Swaps in a minibinder against a DUF4376 domain-containing protein

The target was a DUF4376 domain-containing protein from Chitiniphilus.

Target sequence: MADKPELDINAARFELLSRLPAWETAERAAGIDHAGRRWLTTPEALQDIRDSLLAGMVPGGVWVDAAREVIPMTLGELQTLWTACVERGAAIYQRRLELEAQIAQMDREQLASFMPSWPEEIVG

Starting binder sequence: VSLLERVVERWLDRFPDKFDVLLDAVIEELEAELLAADDDGDGDSRRRNRATLRFFRRRRRRRRRRRAAAA

Backbone model:
């Protein structure tokens, strides 16, 4: 007969896996520290950076940081910010793959207490 | 609507509290670029900049008229 514990484990894994897209979206949108400032990395903010770089211009020679301060910005500086955003996005995606692999190997007790996180944020 | 015009309009919509500062900065940059340009440069770039400048100057005139009418 189908084992209830086995079915519960598979359902728990599926539930945790189904939460990882939301975790990734939140991490991507959480902003980035770059050049001594916090910058927004929401989908809309990233779209604006991409579009400005594609156009080859920084509108008005300025950008707006996460604190809503208007900051002088060259095209080269905006490219560097974009590169940092891409690198963080790649790190987030890689972490999601690691979390998926971890969830696949967890027992029931581990699944019950699991919370997506970064290794550097785990204390103790 | 050009890519730059789309980017600036999205920006303005995201930061309504900075609208006038951002719009002025865009207009000043385009004005400075057109004053510094000569004809042996990229003529298509100059034409795009003039069209873009006209677009944002119209936006600023409409906003100033709305503020004056509300005063």
């Amino acid at each position: 007969m189908a084992d209830k514990p086995e079915l519960d484990i598979n359902a728990a894994r599926f539930e945790l896996l189904s939460r990882l897209p939301a975790w990734e979206t939140a991490e991507r949108a959480a902003g980035i520290d770059h050049a001594g400032r916090r910058w927004l990395t929401t989908p809309e903010a990233l779209q604006d950076i991409r579009d400005s770089l594609l156009a080859g211009m920084v509108p008005g020679g300025v950008w707006v940081d996460a604190a809503r301060e208007v900051i002088p910005m060259t095209l080269g500086e905006l490219q560097t910010l974009w590169t940092a955003c891409v690198e963080r996005g790649a790190a987030i995606y890689q972490r999601r793959l690691e979390l998926e692999a971890q969830i696949a190997q967890m027992d029931r007790e581990q699944l019950a207490s699991f919370m997506p996180s970064w290794p550097e944020e785990i204390v103790g | 609507v050009s890519l730059l015009e789309r980017v600036v309009e999205r920006w303005l919509d995201r930061f309504p509290d900075k609208f006038d500062v951002l719009l002025d900065a865009v207009i000043e940059e385009l004005e400075a670029e057109l004053l510094a340009a000569d004809d042996d440069g990229d003529g298509d770039s100059r034409r795009r900049n003039r069209a873009t400048l006209r677009f944002f100057r119209r936006r600023r005139r409409r906003r100033r008229r709305r503020r004056a009418a509300a005063a």

All structures and binding outcomes here were computed, and none came from measurement.

1. L4I raised predicted affinity, and this variant replaced the starting design as the template, the design on which further swaps were made. In the binder's first helix, Leu4 had rested against target Met57 and Pro59. Isoleucine kept both contacts and reached target Ala55, while the backbone of binder Arg14 gained a hydrogen bond to target Arg68. Branching nearer the backbone may have fitted this nonpolar patch better.

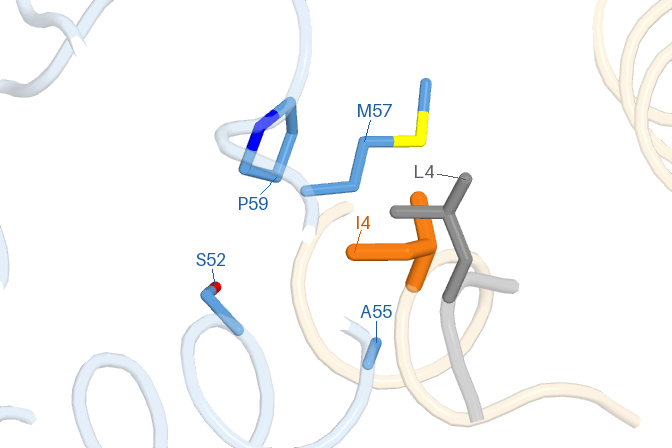
L4I near target Ala55, Met57 and Pro59, with the old side chain gray, the new one orange and target residues blue. Throughout, dashed lines are the polar contacts of just the one model drawn; the text goes by what most predictions agree on, which may be fewer bonds.

2. F15Q made predicted binding much weaker. From the binder's loop, Phe15 had touched target Leu40, Val64 and Arg68, but the glutamine variant could not be placed reliably on the target. A polar amide was probably a poor substitute for an aromatic ring against these hydrocarbon surfaces.

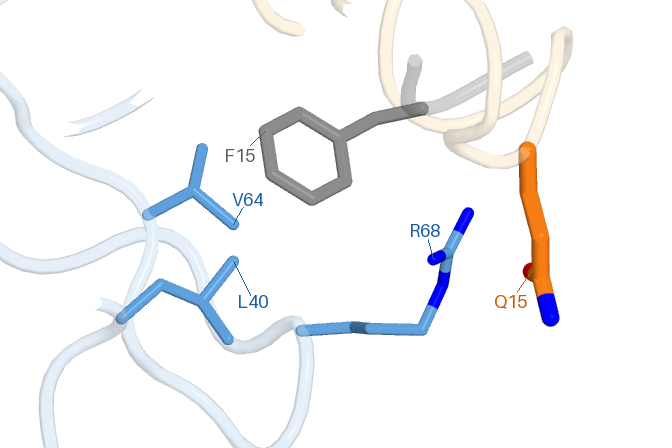
F15Q overlaid on the template's pose, near target Leu40, Val64 and Arg68.

3. P16V was predicted to destabilize the complex severely. Binder Pro16 had only grazed target Arg68, so its contacts did not explain why the variant lacked a dependable binding mode. Proline restricts the backbone and may have held the loop in shape.

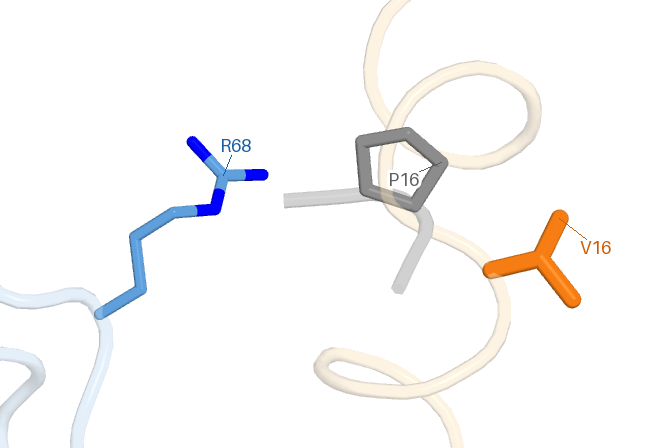
P16V overlaid on the template's pose, near target Arg68.

4. With R14K, predicted affinity fell. Like Arg14 in the binder's first helix, lysine made a salt bridge to target Asp48 and a backbone hydrogen bond to target Arg68. Binder Leu30 lost contact with target Met57, but the unchanged local contacts offered no clear explanation. Positive charge alone was apparently insufficient.

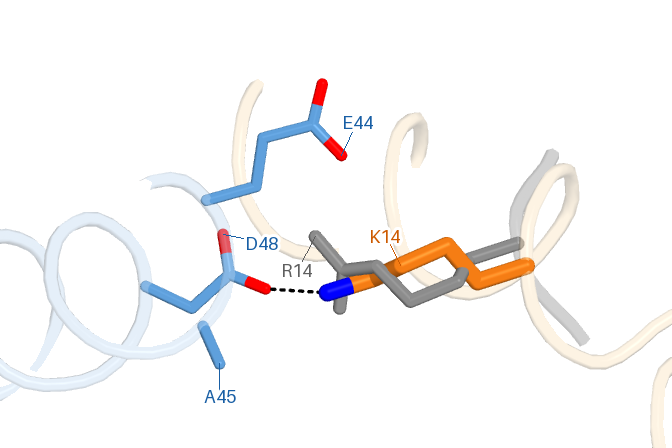
R14K beside target Glu44, Ala45 and Asp48.

5. D17R was predicted to impair binding greatly. Asp17 in the binder's loop had formed a salt bridge with target Arg68, and reversing its charge left the binder's placement uncertain. Repulsion between the two arginines was a plausible cause.

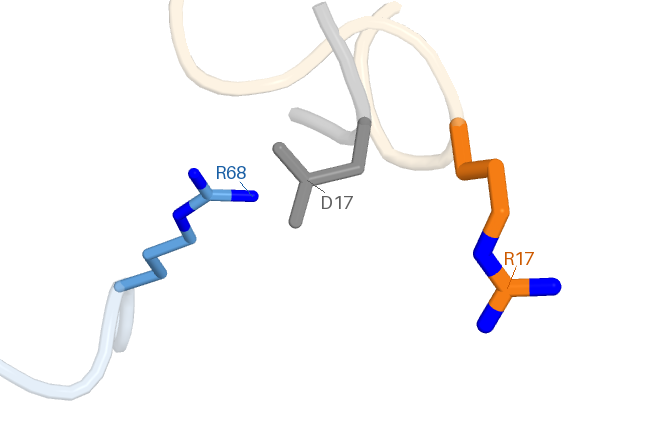
D17R beside target Arg68.

6. L3M left predicted affinity about the same, and the template kept leucine. Binder Leu3 had lain against Asp51, Leu54 and Ala55 on a target helix. Methionine retained Asp51 and Leu54, which seemed enough for another nonpolar side chain. Binder Leu30 again parted from target Met57, this time at no evident cost.

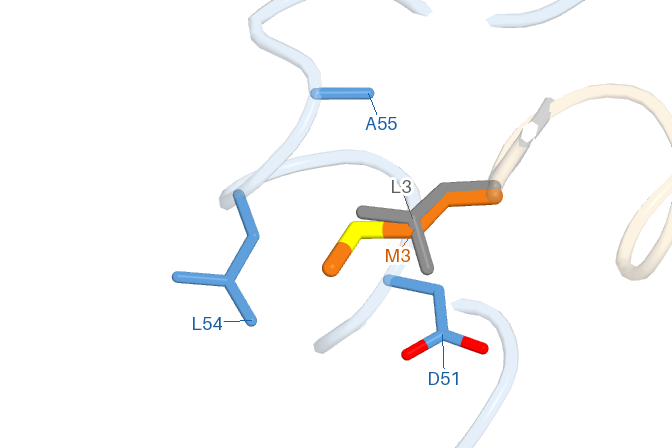
L3M beside target Asp51, Leu54 and Ala55.

7. Predicted binding was essentially unchanged by K18Q, which was not adopted. Lys18 in the binder's loop had leaned on target Arg68 and Val70; glutamine touched Val70 and hydrogen-bonded to the Arg68 backbone. Binder Asp17 lost its salt bridge to that arginine, a loss the new bond may have offset.

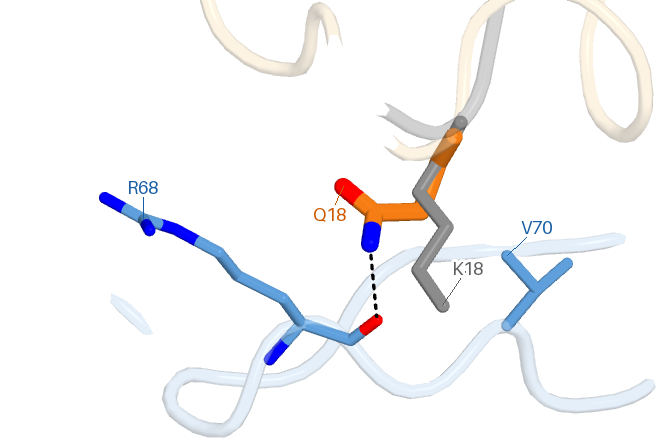
K18Q beside target Arg68 and Val70.

8. V7N was expected to reduce affinity sharply. Val7 in the binder's first helix had sat against target Asp48 and Asp51, and with asparagine no trustworthy arrangement emerged. Despite its charged neighbors, this position seemed to need a compact nonpolar group. Asparagine is also a poor helix former.

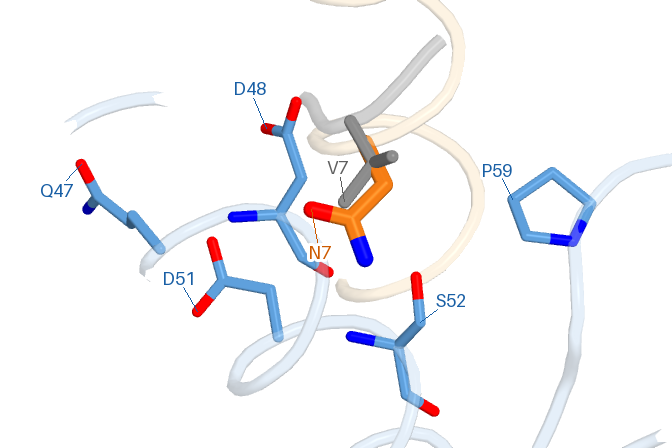
V7N overlaid on the template's pose, near target Asp48 and Asp51.

9. Predicted affinity fell steeply with R10A. Binder Arg10, also in the first helix, had touched target Gln47 and formed salt bridges with target Asp48 and Asp51. Alanine has neither the reach nor the charge to pair with these acids, which probably explained why the variant could not be positioned with confidence.

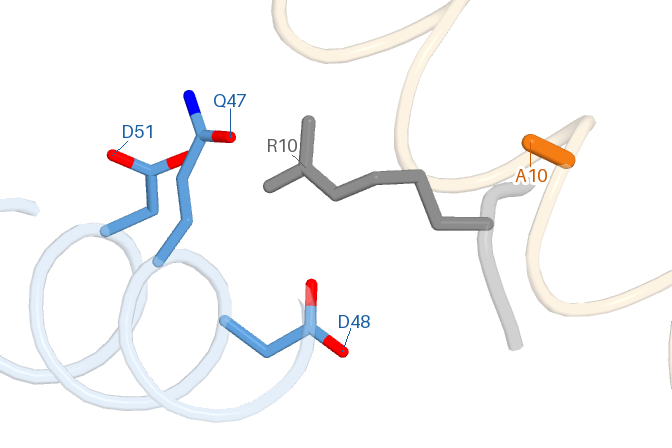
R10A overlaid on the template's pose, near target Gln47, Asp48 and Asp51.

10. L22Y gave far weaker predicted binding. Leu22 in the binder's second helix had nestled against target Val64 and Val70, whereas tyrosine met target Val62 instead. Binder Trp11 gained a hydrogen bond to target Asp48, but binder Val21 left target Val70 and binder Arg14 lost its backbone bond to target Arg68. The ring may have been too bulky for leucine's place.

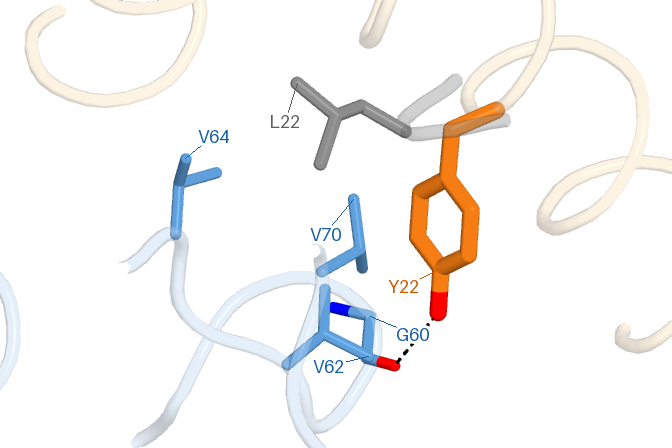
L22Y beside target Val62, Val64 and Val70.

11. L22I made little difference to predicted affinity, so leucine stayed. Isoleucine only brushed target Val64 and Val70, and binder Leu30 lost target Met57. Meanwhile, binder Trp11 reached target Val64 and hydrogen-bonded to target Asp48, and binder Ala25 met target Val62. An aliphatic side chain of the same size apparently allowed compensating adjustments.

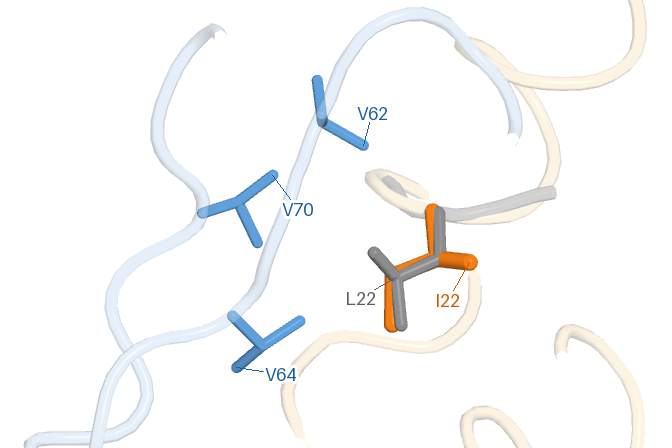
L22I beside target Val62, Val64 and Val70.

12. L22D was predicted to destabilize the complex greatly. No reliable binding mode remained once aspartate replaced the leucine facing target Val64 and Val70. Burying a carboxylate against valines would strip away its water without supplying a polar partner, a likely source of the penalty.

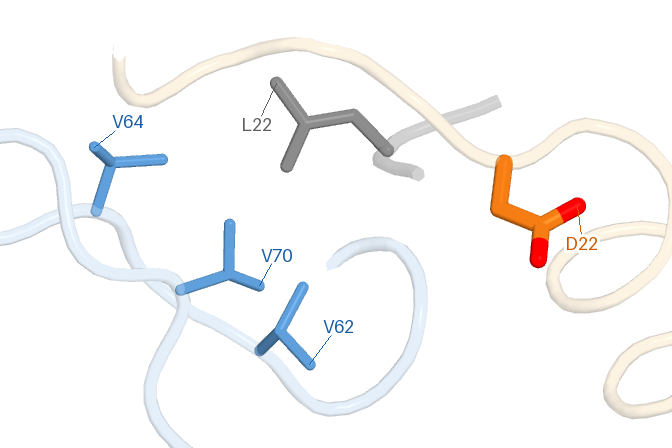
L22D overlaid on the template's pose, near target Val62, Val64 and Val70.

13. With W11Q, predicted affinity held roughly steady, and the template was retained. Trp11 in the binder's first helix had spanned target Pro59, Val62 and Trp63. Glutamine kept only Trp63, and binder Leu30 lost target Met57. The contacts did not explain this tolerance, a reminder that a large interface residue need not be essential.

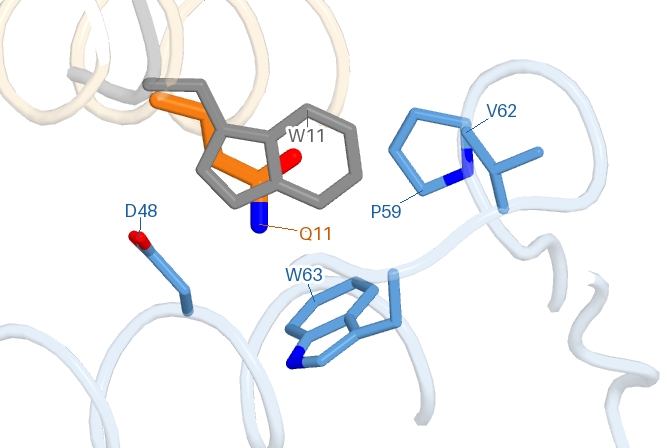
W11Q beside target Pro59, Val62 and Trp63.

14. R14Q was predicted to impair binding severely. Binder Arg14 had paired with target Asp48, and neutral glutamine left the complex without a dependable arrangement. Together with the milder loss for lysine, this suggested that both the charge and arginine's broad guanidinium group mattered.

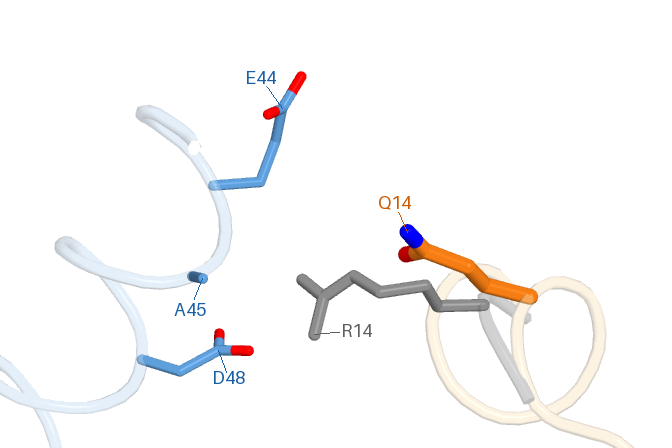
R14Q overlaid on the template's pose, near target Glu44, Ala45 and Asp48.

15. K18Y was expected to reduce affinity greatly. Binder Lys18 had lain along target Arg68 and Val70, but the tyrosine variant's placement was too uncertain to assign contacts. Since glutamine had been tolerated, the rigid ring was a likelier culprit than the lost charge.

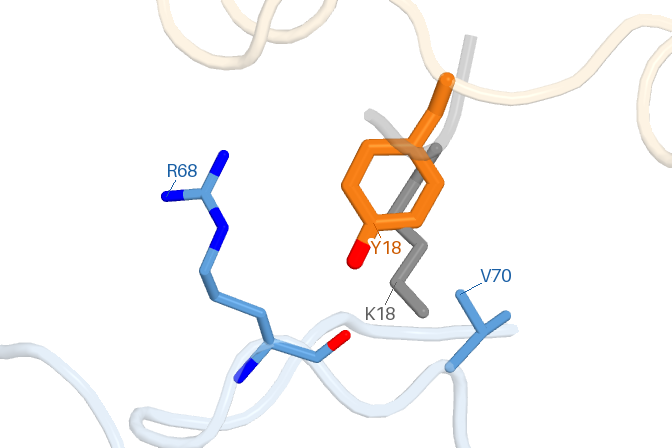
K18Y overlaid on the template's pose, near target Arg68 and Val70.

16. E29Q made predicted binding stronger and joined L4I in the template. Glu29 in the binder's second helix had touched target Met57 and Gly60 and hydrogen-bonded to the Gly60 backbone. Glutamine preserved these contacts and added a bond to the backbone of target Val58, although binder Phe15 lost target Arg68. Unlike a carboxylate, an amide can donate hydrogen bonds as well as accept them, which probably suited this target loop.

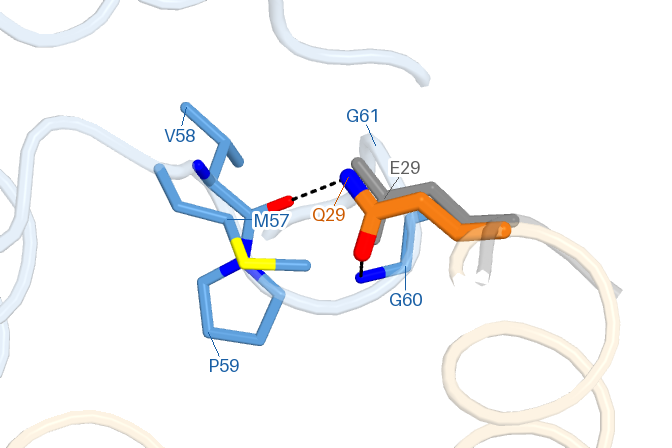
E29Q beside target Met57, Val58 and Gly60.

17. R10K lowered predicted affinity relative to the new template. Here binder Arg10 had touched target Glu44 and bridged target Asp48 and Asp51, whereas lysine paired only with Asp48. Binder Arg14 also lost its salt bridge to target Glu44 and its backbone bond to target Arg68, and binder Phe15 left target Leu40. Lysine's charge seemed to preserve part of what alanine had lost, without matching the span of arginine's forked tip.

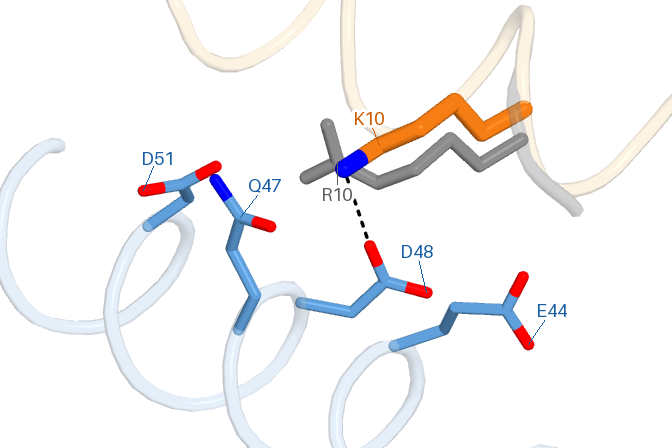
R10K beside target Glu44, Asp48 and Asp51.

18. Predicted binding was much weaker with L22H. Histidine gave up leucine's contacts with target Val64 and Val70 and merely skimmed target Pro59 and Val62. Binder Phe15, Asp17 and Val21 lost their respective interactions with target Leu40, Arg68 and Val70. Like the other swaps here, this pointed to a need for a medium-sized aliphatic side chain.

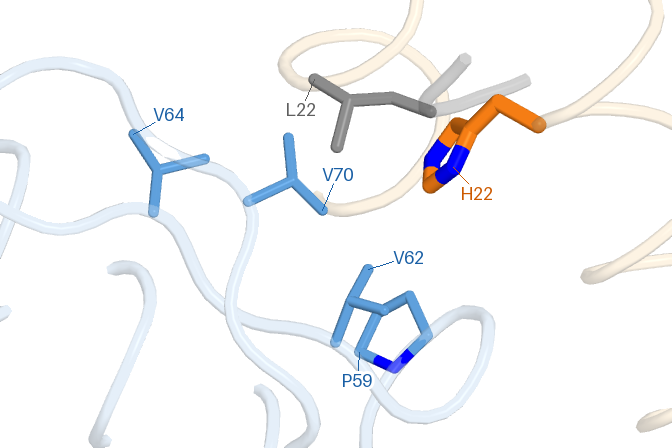
L22H beside target Pro59, Val62, Val64 and Val70.

19. D17W was predicted to destabilize the complex. Tryptophan lay against target Arg68 but could not replace aspartate's salt bridge. Binder Arg14 and Lys18 lost their hydrogen bonds to that arginine, and binder Phe15 lost target Leu40. Facing a positive residue, an acid seemed best, a neutral ring poorer and another positive charge worst.

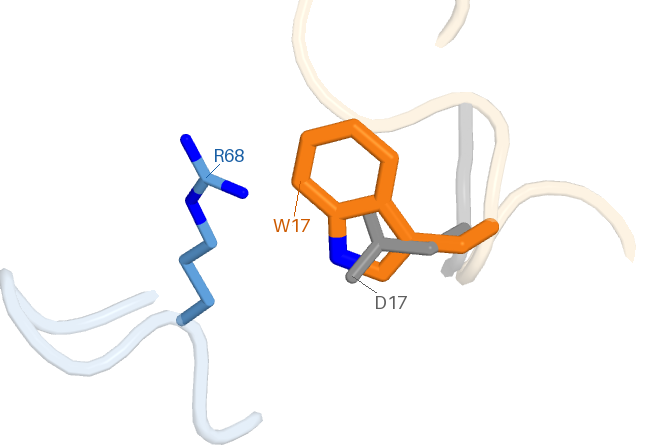
D17W beside target Arg68.

The best design was L4I+E29Q, with a confidently modelled interface and much stronger predicted binding than the starting design.

Final binder sequence: VSLIERVVERWLDRFPDKFDVLLDAVIEQLEAELLAADDDGDGDSRRRNRATLRFFRRRRRRRRRRRAAAA

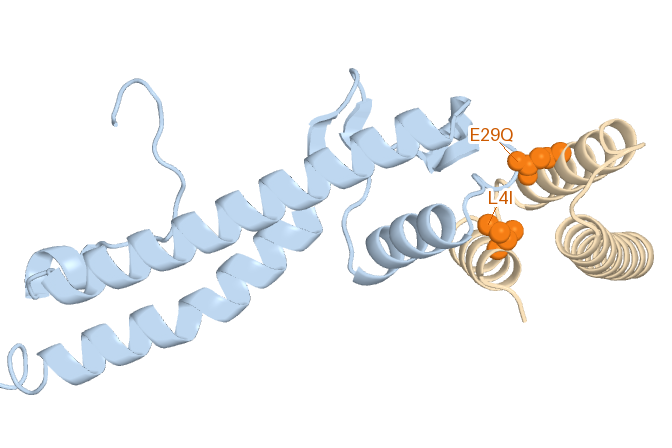
The final complex, with the target pale blue, the binder pale orange and the L4I+E29Q side chains as orange spheres.

The predictions favored a binder that met the target's acidic helix, at Glu44, Asp48 and Asp51, with arginines at positions 10 and 14 and a compact nonpolar valine at 7. Against the target's hydrophobic Leu40, Val64 and Val70, they favored phenylalanine at binder position 15 and leucine or isoleucine at 22. Near target Arg68, the preferred binder loop had proline at 16, aspartate at 17 and a flexible polar residue at 18. Along the target loop from Met57 to Gly60, binder Ile4 supplied nonpolar contact and binder Gln29 supplied hydrogen bonds to the backbone.

Binder positions 3 and 11 were more forgiving, accepting methionine and glutamine respectively. The swaps to avoid, as modelled, were those that replaced either arginine (even with lysine), removed the loop proline, put polar groups at 7, 15 or 22, placed a positive charge at 17, or introduced rings at 17, 18 or 22.